Student: An arginine on a helix, flanked by leucines, stands out at this site on the Fe2+ transport system protein FeoA from Actinomycetes. The binder is a nanobody, numbered sequentially along its chain.

Target: MTRNLSDCDPGDACTLRRVLGPRPQARRLLELGLVPGTALRVVARGATGGLLVAAGTARVAVDATVARLLVVDAPAAA

Starting nanobody: EVQLVESGGGLVQPGGSLRLSCAASGFTISDYVVAWFRQAPGKEREGVSGILEPFGQTYYADSVKGRFTISSDNAKNTVYLQMNSLRPEDTAVYYCARATPGFVVVDREPSYDYWGKGTLVTVSS

The two are predicted to dock like this:
């Protein structure tokens, strides 16, 4: 199932598939290590809709706008 | 104007404690990720600890976990780093930084756009 990271809940595991939006923003995410195929685990949701995720040993915080631009695969539902 | 002013550095013996303060102005600390970095002589600046108020989370580098505690006082708009059980390897200039909005890799310098001038911590016999 594909969806935006903004739709994920704390505890969810997912895989980054695509970064939408302007090329400068997408390039910066790639430079910081968020590339397609990266495994993500949602750690927390912020009060304004942002997310904190774990990407390996790194922790990445995104605001609500950026979270809507990150296309992810969720694991198959049970 | 955004400013971050560190204080509380000094000389301390191994095993001692210090509390660093980061007084912020020009923004509300509860709206941002604020972090401490440090740079030892001849080394690259590294992340130490962060307070991620928008997410209700804190972060610690493995080398300081269990010894350092980050906290904040939102009424004073100030972030604190309580450093216990200090070791000579903790000797460094400690910097307070505010992350850019949008996205932040919490322990990486390029995610931070405002930095204080630093406060020196020396741990020596």
């Amino acid at each position: 199932m594909t969806r935006n990271l903004s739709d994920c809940d704390p505890g969810d595991a997912c895989t980054l598939r695509r970064v939408l939006g302007p090329r400068p923003q997408a390039r910066r995410l790639l430079e910081l290590g968020l590339v397609p195929g990266t495994a993500l685990r949602v750690v927390a949701r912020g009060a304004t809709g942002g997310l904190l995720v774990a990407a390996g040993t790194a922790r990445v915080a995104v605001d609500a706008t950026v979270a809507r631009l990150l296309v992810v695969d969720a694991p198959a539902a049970a | 104007e955004v400013q971050l002013v560190e204080s509380g550095g000094g000389l301390v013996q191994p095993g001692g404690s210090l509390r660093l303060s980061c007084a912020a102005s020009g923004f509300t600390i509860s709206d941002y990720v604020v972090a401490w970095f440090r740079q030892a002589p001849g080394k690259e600046r590294e992340g130490v600890s962060g307070i991620l108020e928008p997410f209700g989370q804190t972060y610690y580098a493995d080398s300081v976990k269990g010894r350092f505690t980050i906290s904040s006082d939102n009424a004073k708009n100030t972030v604190y780093l309580q450093m216990n059980s200090l070791r000579p390897e903790d000797t460094a200039v400690y910097y307070c930084a505010r992350a850019t909005p949008g996205f932040v890799v919490v322990d990486r310098e390029p995610s931070y756009d405002y930095w204080g001038k630093g406060t020196l911590v020396t741990v020596s016999s």

How do they meet?

Tutor: That arginine is the target's Arg28. The binder's CDR3 lies beside its helix and pairs backbone to backbone with target Arg59, Ala61 and Asp63, while CDR2 covers the strands around target Gly46 and Leu52. All structures and binding effects here come from a computer model, with nothing measured.

Student: Taking the start as the working design, what does F103E do?

Tutor: It is predicted to weaken binding. Binder Phe103, in CDR3, rests against target Arg28, Leu29, Leu32 and Val62, and with glutamate the model cannot place the nanobody reliably. Burying a charge in this mostly greasy patch is probably costly, even beside an arginine.

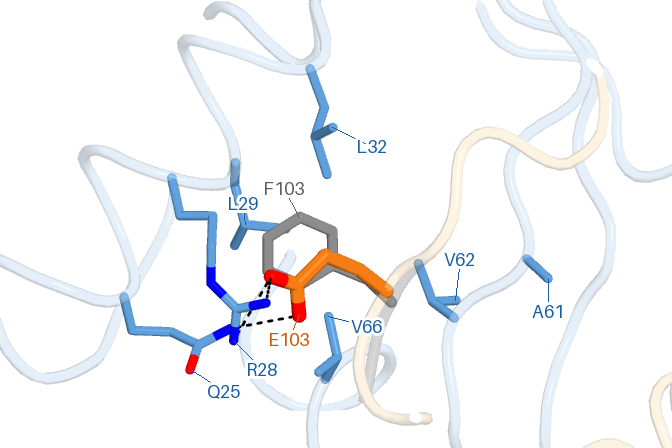
F103E near target Arg28, Leu29, Leu32 and Val62, with the old side chain gray, the new one orange and target residues blue. Each close-up shows one of several predicted models, with close polar atoms joined by dashes; the text counts only contacts that most of the models share.

Student: What about F55A, G102P and V105L?

Tutor: That candidate ranks lower, with an uncertain pose. Alanine removes the binder's CDR2 ring from target Gly46, Gly50, Leu51, Leu52 and Ala61. Proline constrains the backbone that bonds to target Asp63, and leucine enlarges the side chain against target Leu32. Any could be responsible.

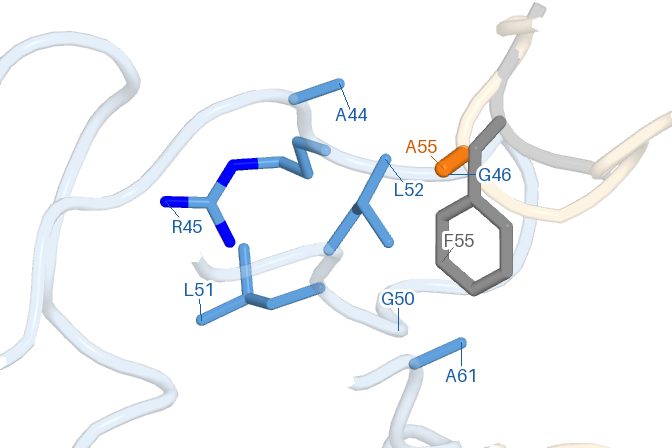
F55A laid onto the earlier design's pose, near target Gly46, Gly50 and Leu52.

Student: And L52I with P110Q?

Tutor: The ranking hardly moves. In CDR2, isoleucine meets the target's own Leu52 as leucine does. In CDR3, glutamine loses the proline's backbone hydrogen bond to target Arg28 and only grazes target Leu32, suggesting those contacts are dispensable.

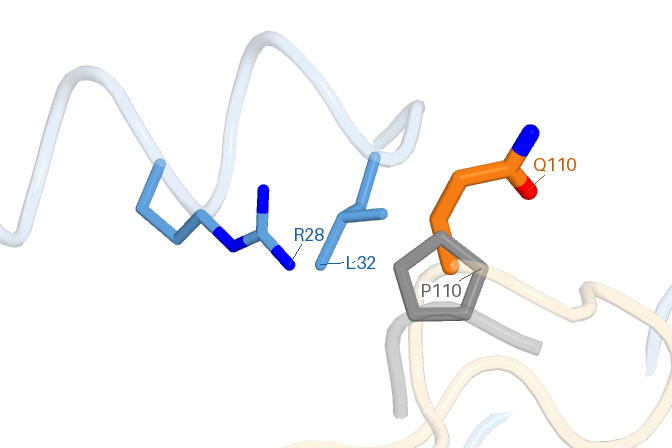
P110Q beside target Arg28 and Leu32.

Student: How do P54Y, F103W and S111Y fare?

Tutor: By the model, the nanobody is less likely to bind, and no dependable pose emerges. Binder Pro54 only skims target Gly46 and Ala47, and binder Ser111 skims the helix. Large rings there, or tryptophan in place of the snug Phe103, may crowd the interface.

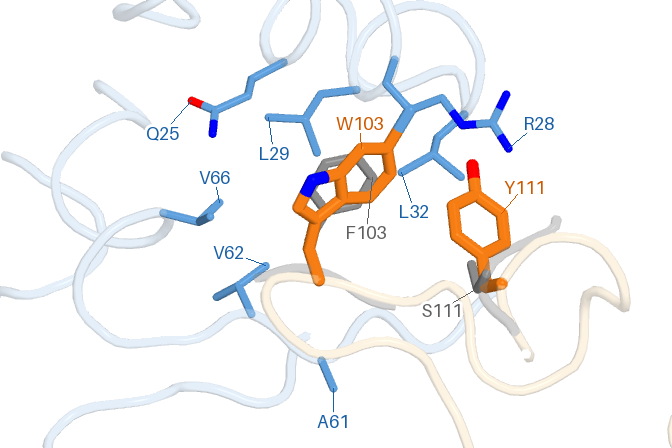
F103W and S111Y near target Arg28, Leu29, Leu32 and Val62.

Student: What happens with T100D and V104I in CDR3?

Tutor: Predicted affinity is lower, and the pose is unresolved. Binder Thr100 has no lasting target contact, and Val104 bonds to target Ala61 through backbone atoms that isoleucine shares. The contacts don't explain this result.

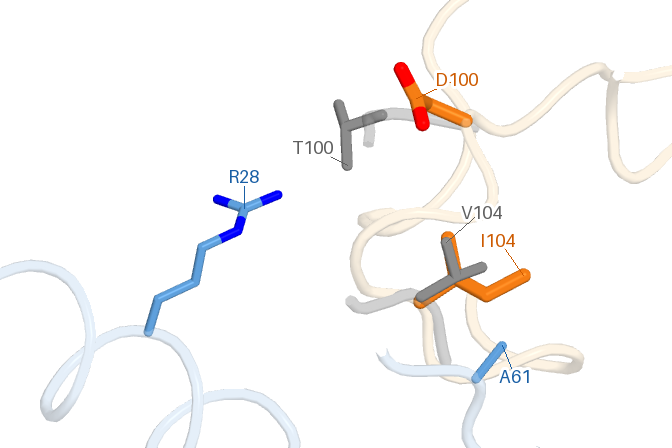
V104I and T100D with target Arg28 and Ala61.

Student: And G102S alone?

Tutor: Predicted affinity is about the same. Serine keeps the glycine's backbone hydrogen bond with target Asp63, so a small side chain seems tolerated. The start remains the working design.

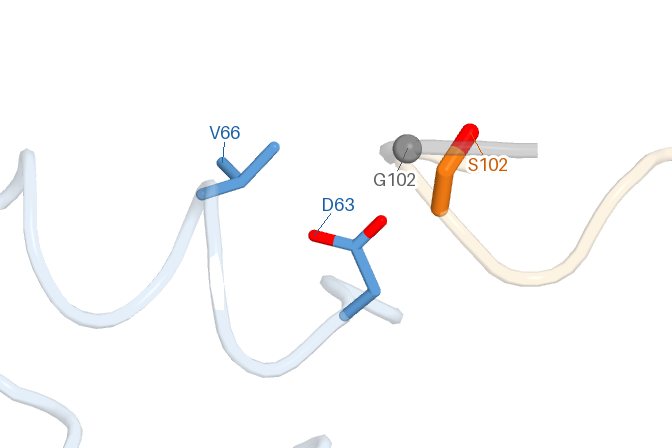
G102S beside target Asp63 and Val66.

Student: What does F103M do?

Tutor: It ranks lower. Methionine retains target Arg28, Leu29 and Val62 but loses Leu32. CDR2 shifts too: binder Phe55 trades target Gly46 and Gly50 for Val62 and Asp63, binder Leu52 loses its contact, and binder Gln57 bonds to the backbone of target Arg45. Being hydrophobic is apparently not enough here; shape seems to matter.

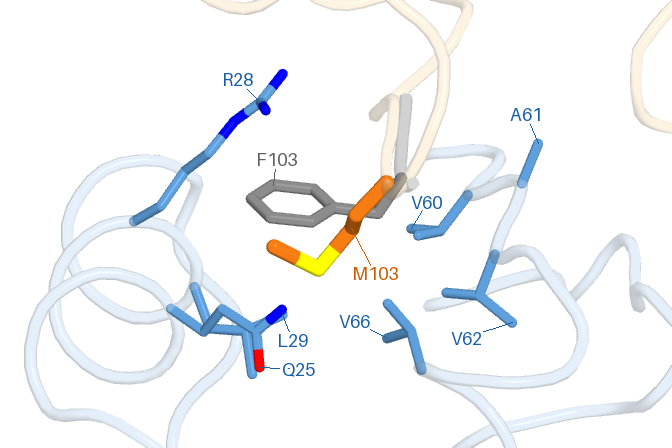
F103M among target Arg28, Leu29 and Val62.

Student: How about P54E in CDR2?

Tutor: This change is predicted to strengthen binding, and it enters the working design. Where proline hardly reaches the target, glutamate lies against target Gly46, bonds backbone to backbone with Ala47, and hydrogen-bonds to both the backbone and side chain of Thr48. Binder Phe55 also gains target Ala44 and Arg45. The benefit may come from the carboxylate, from freeing the backbone of proline's ring, or both.

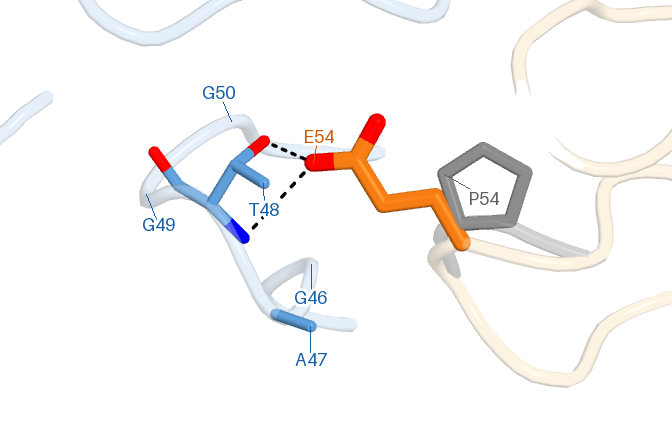
P54E beside target Gly46, Ala47 and Thr48.

Student: On that background, what of Y59L and S111D?

Tutor: Predicted affinity falls. The CDR2 leucine makes closer contact with target Arg59 than tyrosine does, and the aspartate forms a salt bridge with target Arg28, but binder Pro110 loses target Leu32. An exposed salt bridge may barely repay the water it displaces, though either change could cause the decline.

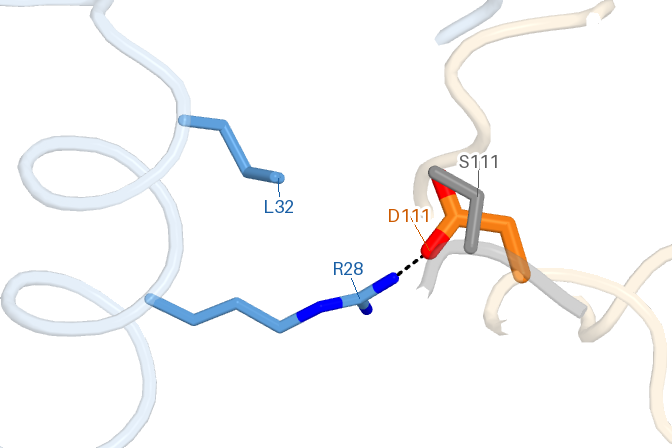
S111D near target Arg28 and Leu32.

Student: Suppose we combine L52F, F55G and V104L.

Tutor: The candidate ranks far lower, with no trustworthy pose. Glycine strips away binder Phe55's broad contact with the target strands, a plausible cause. However, the bulkier residue at binder position 52 and the leucine in the stretch paired with target Ala61 could contribute.

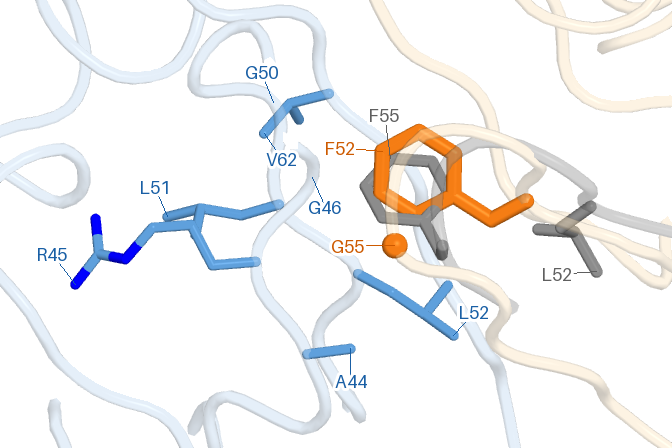
F55G and L52F near target Gly46, Gly50 and Leu52.

Student: And L52F with Q57R and Y59V?

Tutor: These CDR2 changes make the nanobody less likely to bind, by the model. Phenylalanine presses closer to target Leu52 and Ala61, arginine keeps the glutamine's contacts with target Ala44 and Leu52, and valine settles against target Arg59. Nothing in those contacts accounts for the drop.

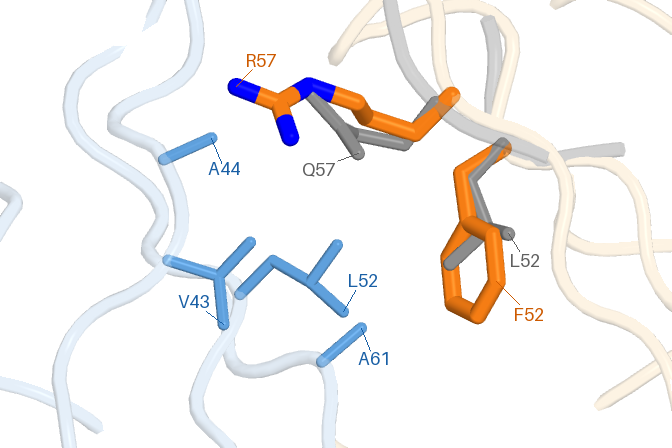
Q57R and L52F near target Ala44, Leu52 and Ala61.

Student: What about L52M, G102L and V105L?

Tutor: Predicted affinity is much lower, and the model finds no convincing arrangement. Binder Leu52 and Val105 touch the target only lightly in the working design, while Gly102 bonds to target Asp63. Extra bulk along CDR3 might disturb its backbone pairing, but the changes can't be separated.

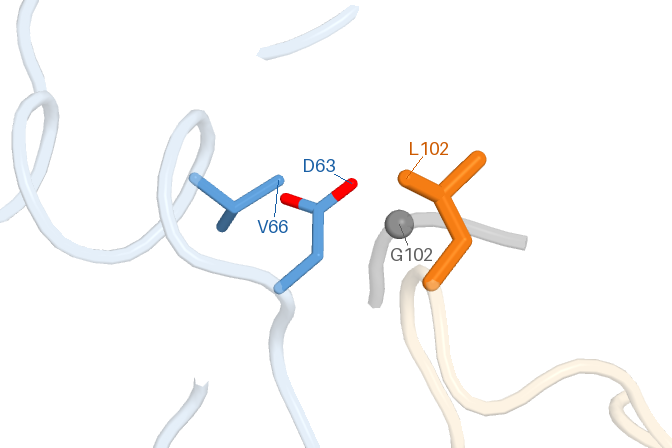
G102L beside target Asp63 and Val66.

Student: How do E54I, F103L and S111T come out?

Tutor: They are predicted to weaken binding. Isoleucine gives up the glutamate's hydrogen bonds to target Ala47 and Thr48. Binder Phe103 by now reaches target Leu29, Leu32, Leu34, Val60 and Val62; leucine keeps Leu29 and Leu32 and adds Arg28, but loses the rest. Threonine gains target Leu32 as binder Pro110 loses it. The losses probably outweigh the gains.

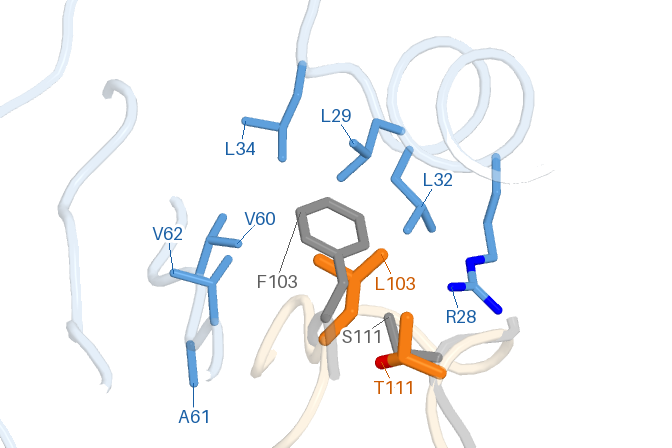
F103L and S111T near target Leu29, Leu32, Val60 and Val62.

Student: And F55V, Q57S and R108Y?

Tutor: That candidate is far less likely to bind, by the model, and its placement is unclear. Valine and serine shrink the CDR2 surface covering target Ala44 and Leu52. In CDR3, tyrosine replaces an arginine that hydrogen-bonds to the backbone of target Leu32. Both loops may lose their grip.

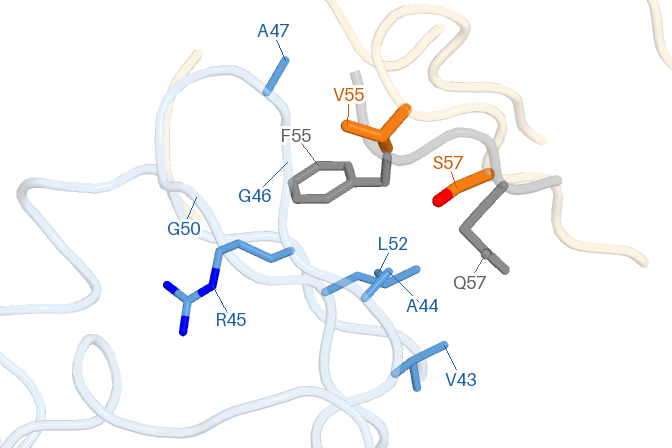
F55V and Q57S laid onto the earlier design's pose, near target Ala44, Gly46 and Leu52.

Student: What does P110S do by itself?

Tutor: It ranks about level with the working design, which stays as it is. Serine loses the backbone bond to target Arg28 and merely brushes Leu32. As with glutamine, proline's contacts seem to count for little.

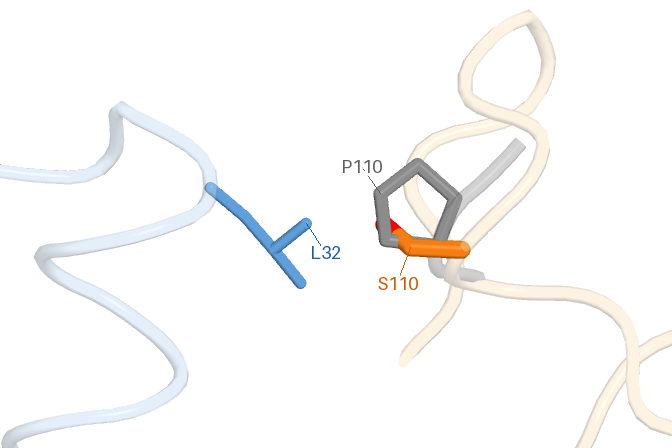
P110S beside target Leu32.

Student: What about L52K with F55N?

Tutor: Predicted affinity drops sharply. Lysine holds no stable target contact, asparagine only skims the surface the ring covered, and binder Glu54 loses its backbone bond with target Ala47. Polar side chains probably suit this flat, nonpolar patch poorly.

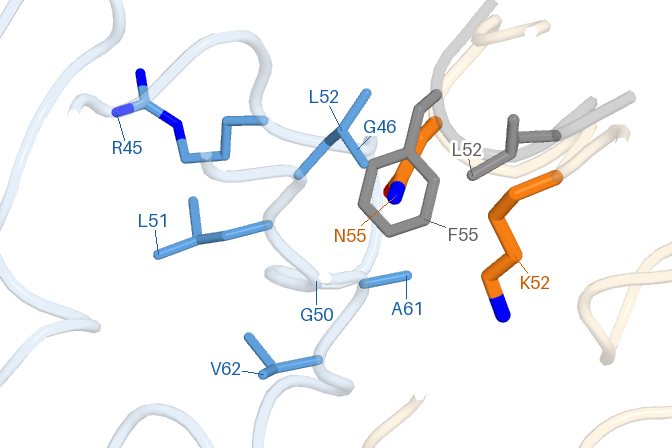
F55N and L52K near target Gly46, Gly50, Leu52 and Ala61.

Student: And F103I, P110S and S111T together?

Tutor: This candidate ranks far higher and becomes the working design. Isoleucine sits against target Leu29, Leu32, Val60 and Val62, giving up only Leu34. Serine keeps the backbone bond to target Arg28 this time, and threonine takes over proline's contact with Leu32. Isoleucine's branched shape may fit between helix and strand particularly well, holding the valines that leucine loses. Still, it never appears alone, so the credit belongs to the combination.

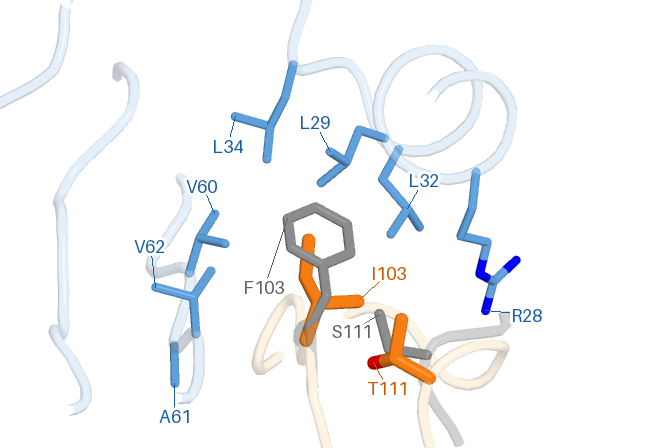
F103I and S111T near target Leu29, Leu32, Val60 and Val62.

Student: From there, what do E54L and S110D do?

Tutor: Predicted affinity is essentially unchanged, so neither is kept. Leucine loses the bonds to target Thr48 but makes a backbone bond with Ala47, while aspartate adds a salt bridge to target Arg28. The effects may cancel, or the backbone at binder position 54 may matter more than its carboxylate.

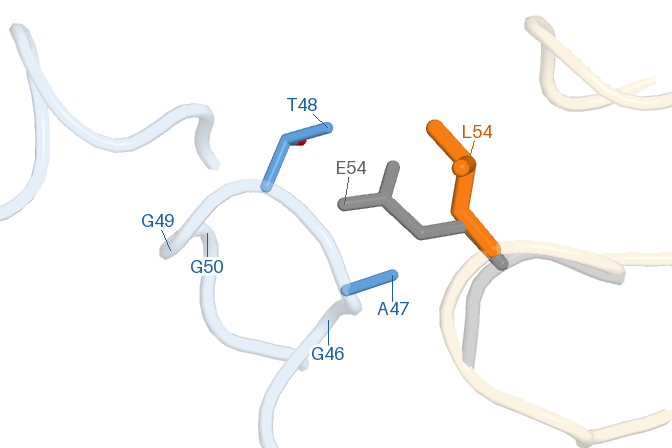
E54L beside target Gly46, Ala47 and Thr48.

Student: What about A99G with G102N in CDR3?

Tutor: By the model, the nanobody is more likely to bind, and both changes are kept. Binder position 99 has no persistent target contact before or after, and asparagine preserves the backbone bond with target Asp63. The contacts leave the gain unexplained; perhaps the loop adopts its bound shape more easily.

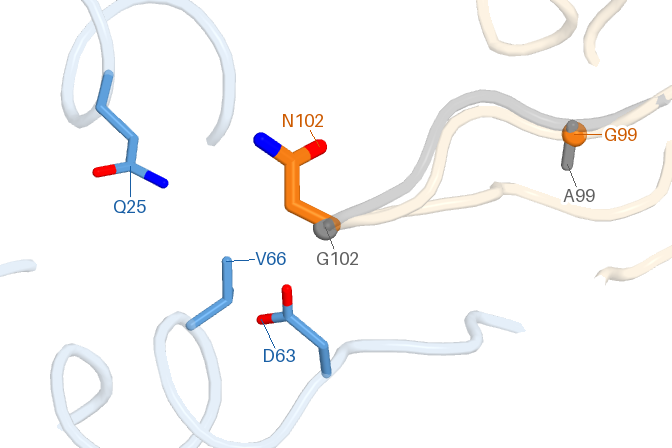
G102N and A99G with target Gln25, Asp63 and Val66.

Student: Which design is best overall?

Tutor: That one, carrying P54E, A99G, G102N, F103I, P110S and S111T. It ranks far above the start, and its predicted interface is confident.

Final nanobody: EVQLVESGGGLVQPGGSLRLSCAASGFTISDYVVAWFRQAPGKEREGVSGILEEFGQTYYADSVKGRFTISSDNAKNTVYLQMNSLRPEDTAVYYCARGTPNIVVVDRESTYDYWGKGTLVTVSS

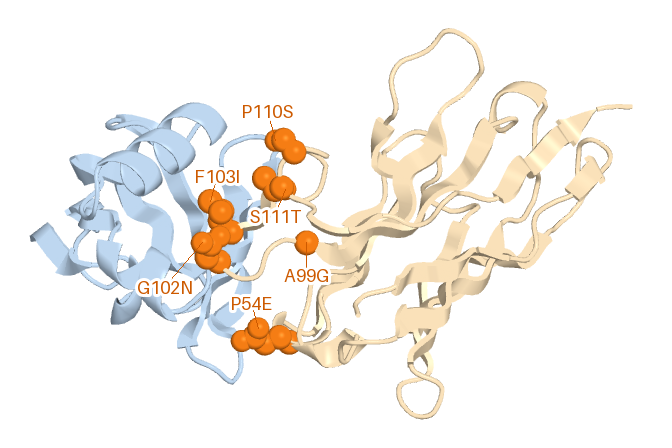
The final complex, with the target pale blue, the binder pale orange and side chains that differ from the start as orange spheres.

Student: So what does this target want from a binder?

Tutor: The predictions favor two hydrophobic anchors and a paired backbone. Binder Phe55 spreads over the target strands around Gly46, Gly50 and Leu52. Binder position 103 fills the patch formed by target Leu29, Leu32, Val60 and Val62, with isoleucine in the best combination. Binder Asn102, Val104 and Val106 bond through their backbones to target Asp63, Ala61 and Arg59.

Around these, the model favors a residue at binder position 54 that can hydrogen-bond to the target's Ala47 loop, as glutamate does, and modest side chains such as binder Val105 and Thr111 against target Leu32. Binder position 110 is tolerant.

The predictions argue against glutamate or methionine at binder position 103. They also discourage replacing Phe55 with something small or polar, or enlarging Val104 or Val105, though those changes only appear alongside others. And conspicuous as target Arg28 is, neither candidate that adds a salt bridge to it ranks higher.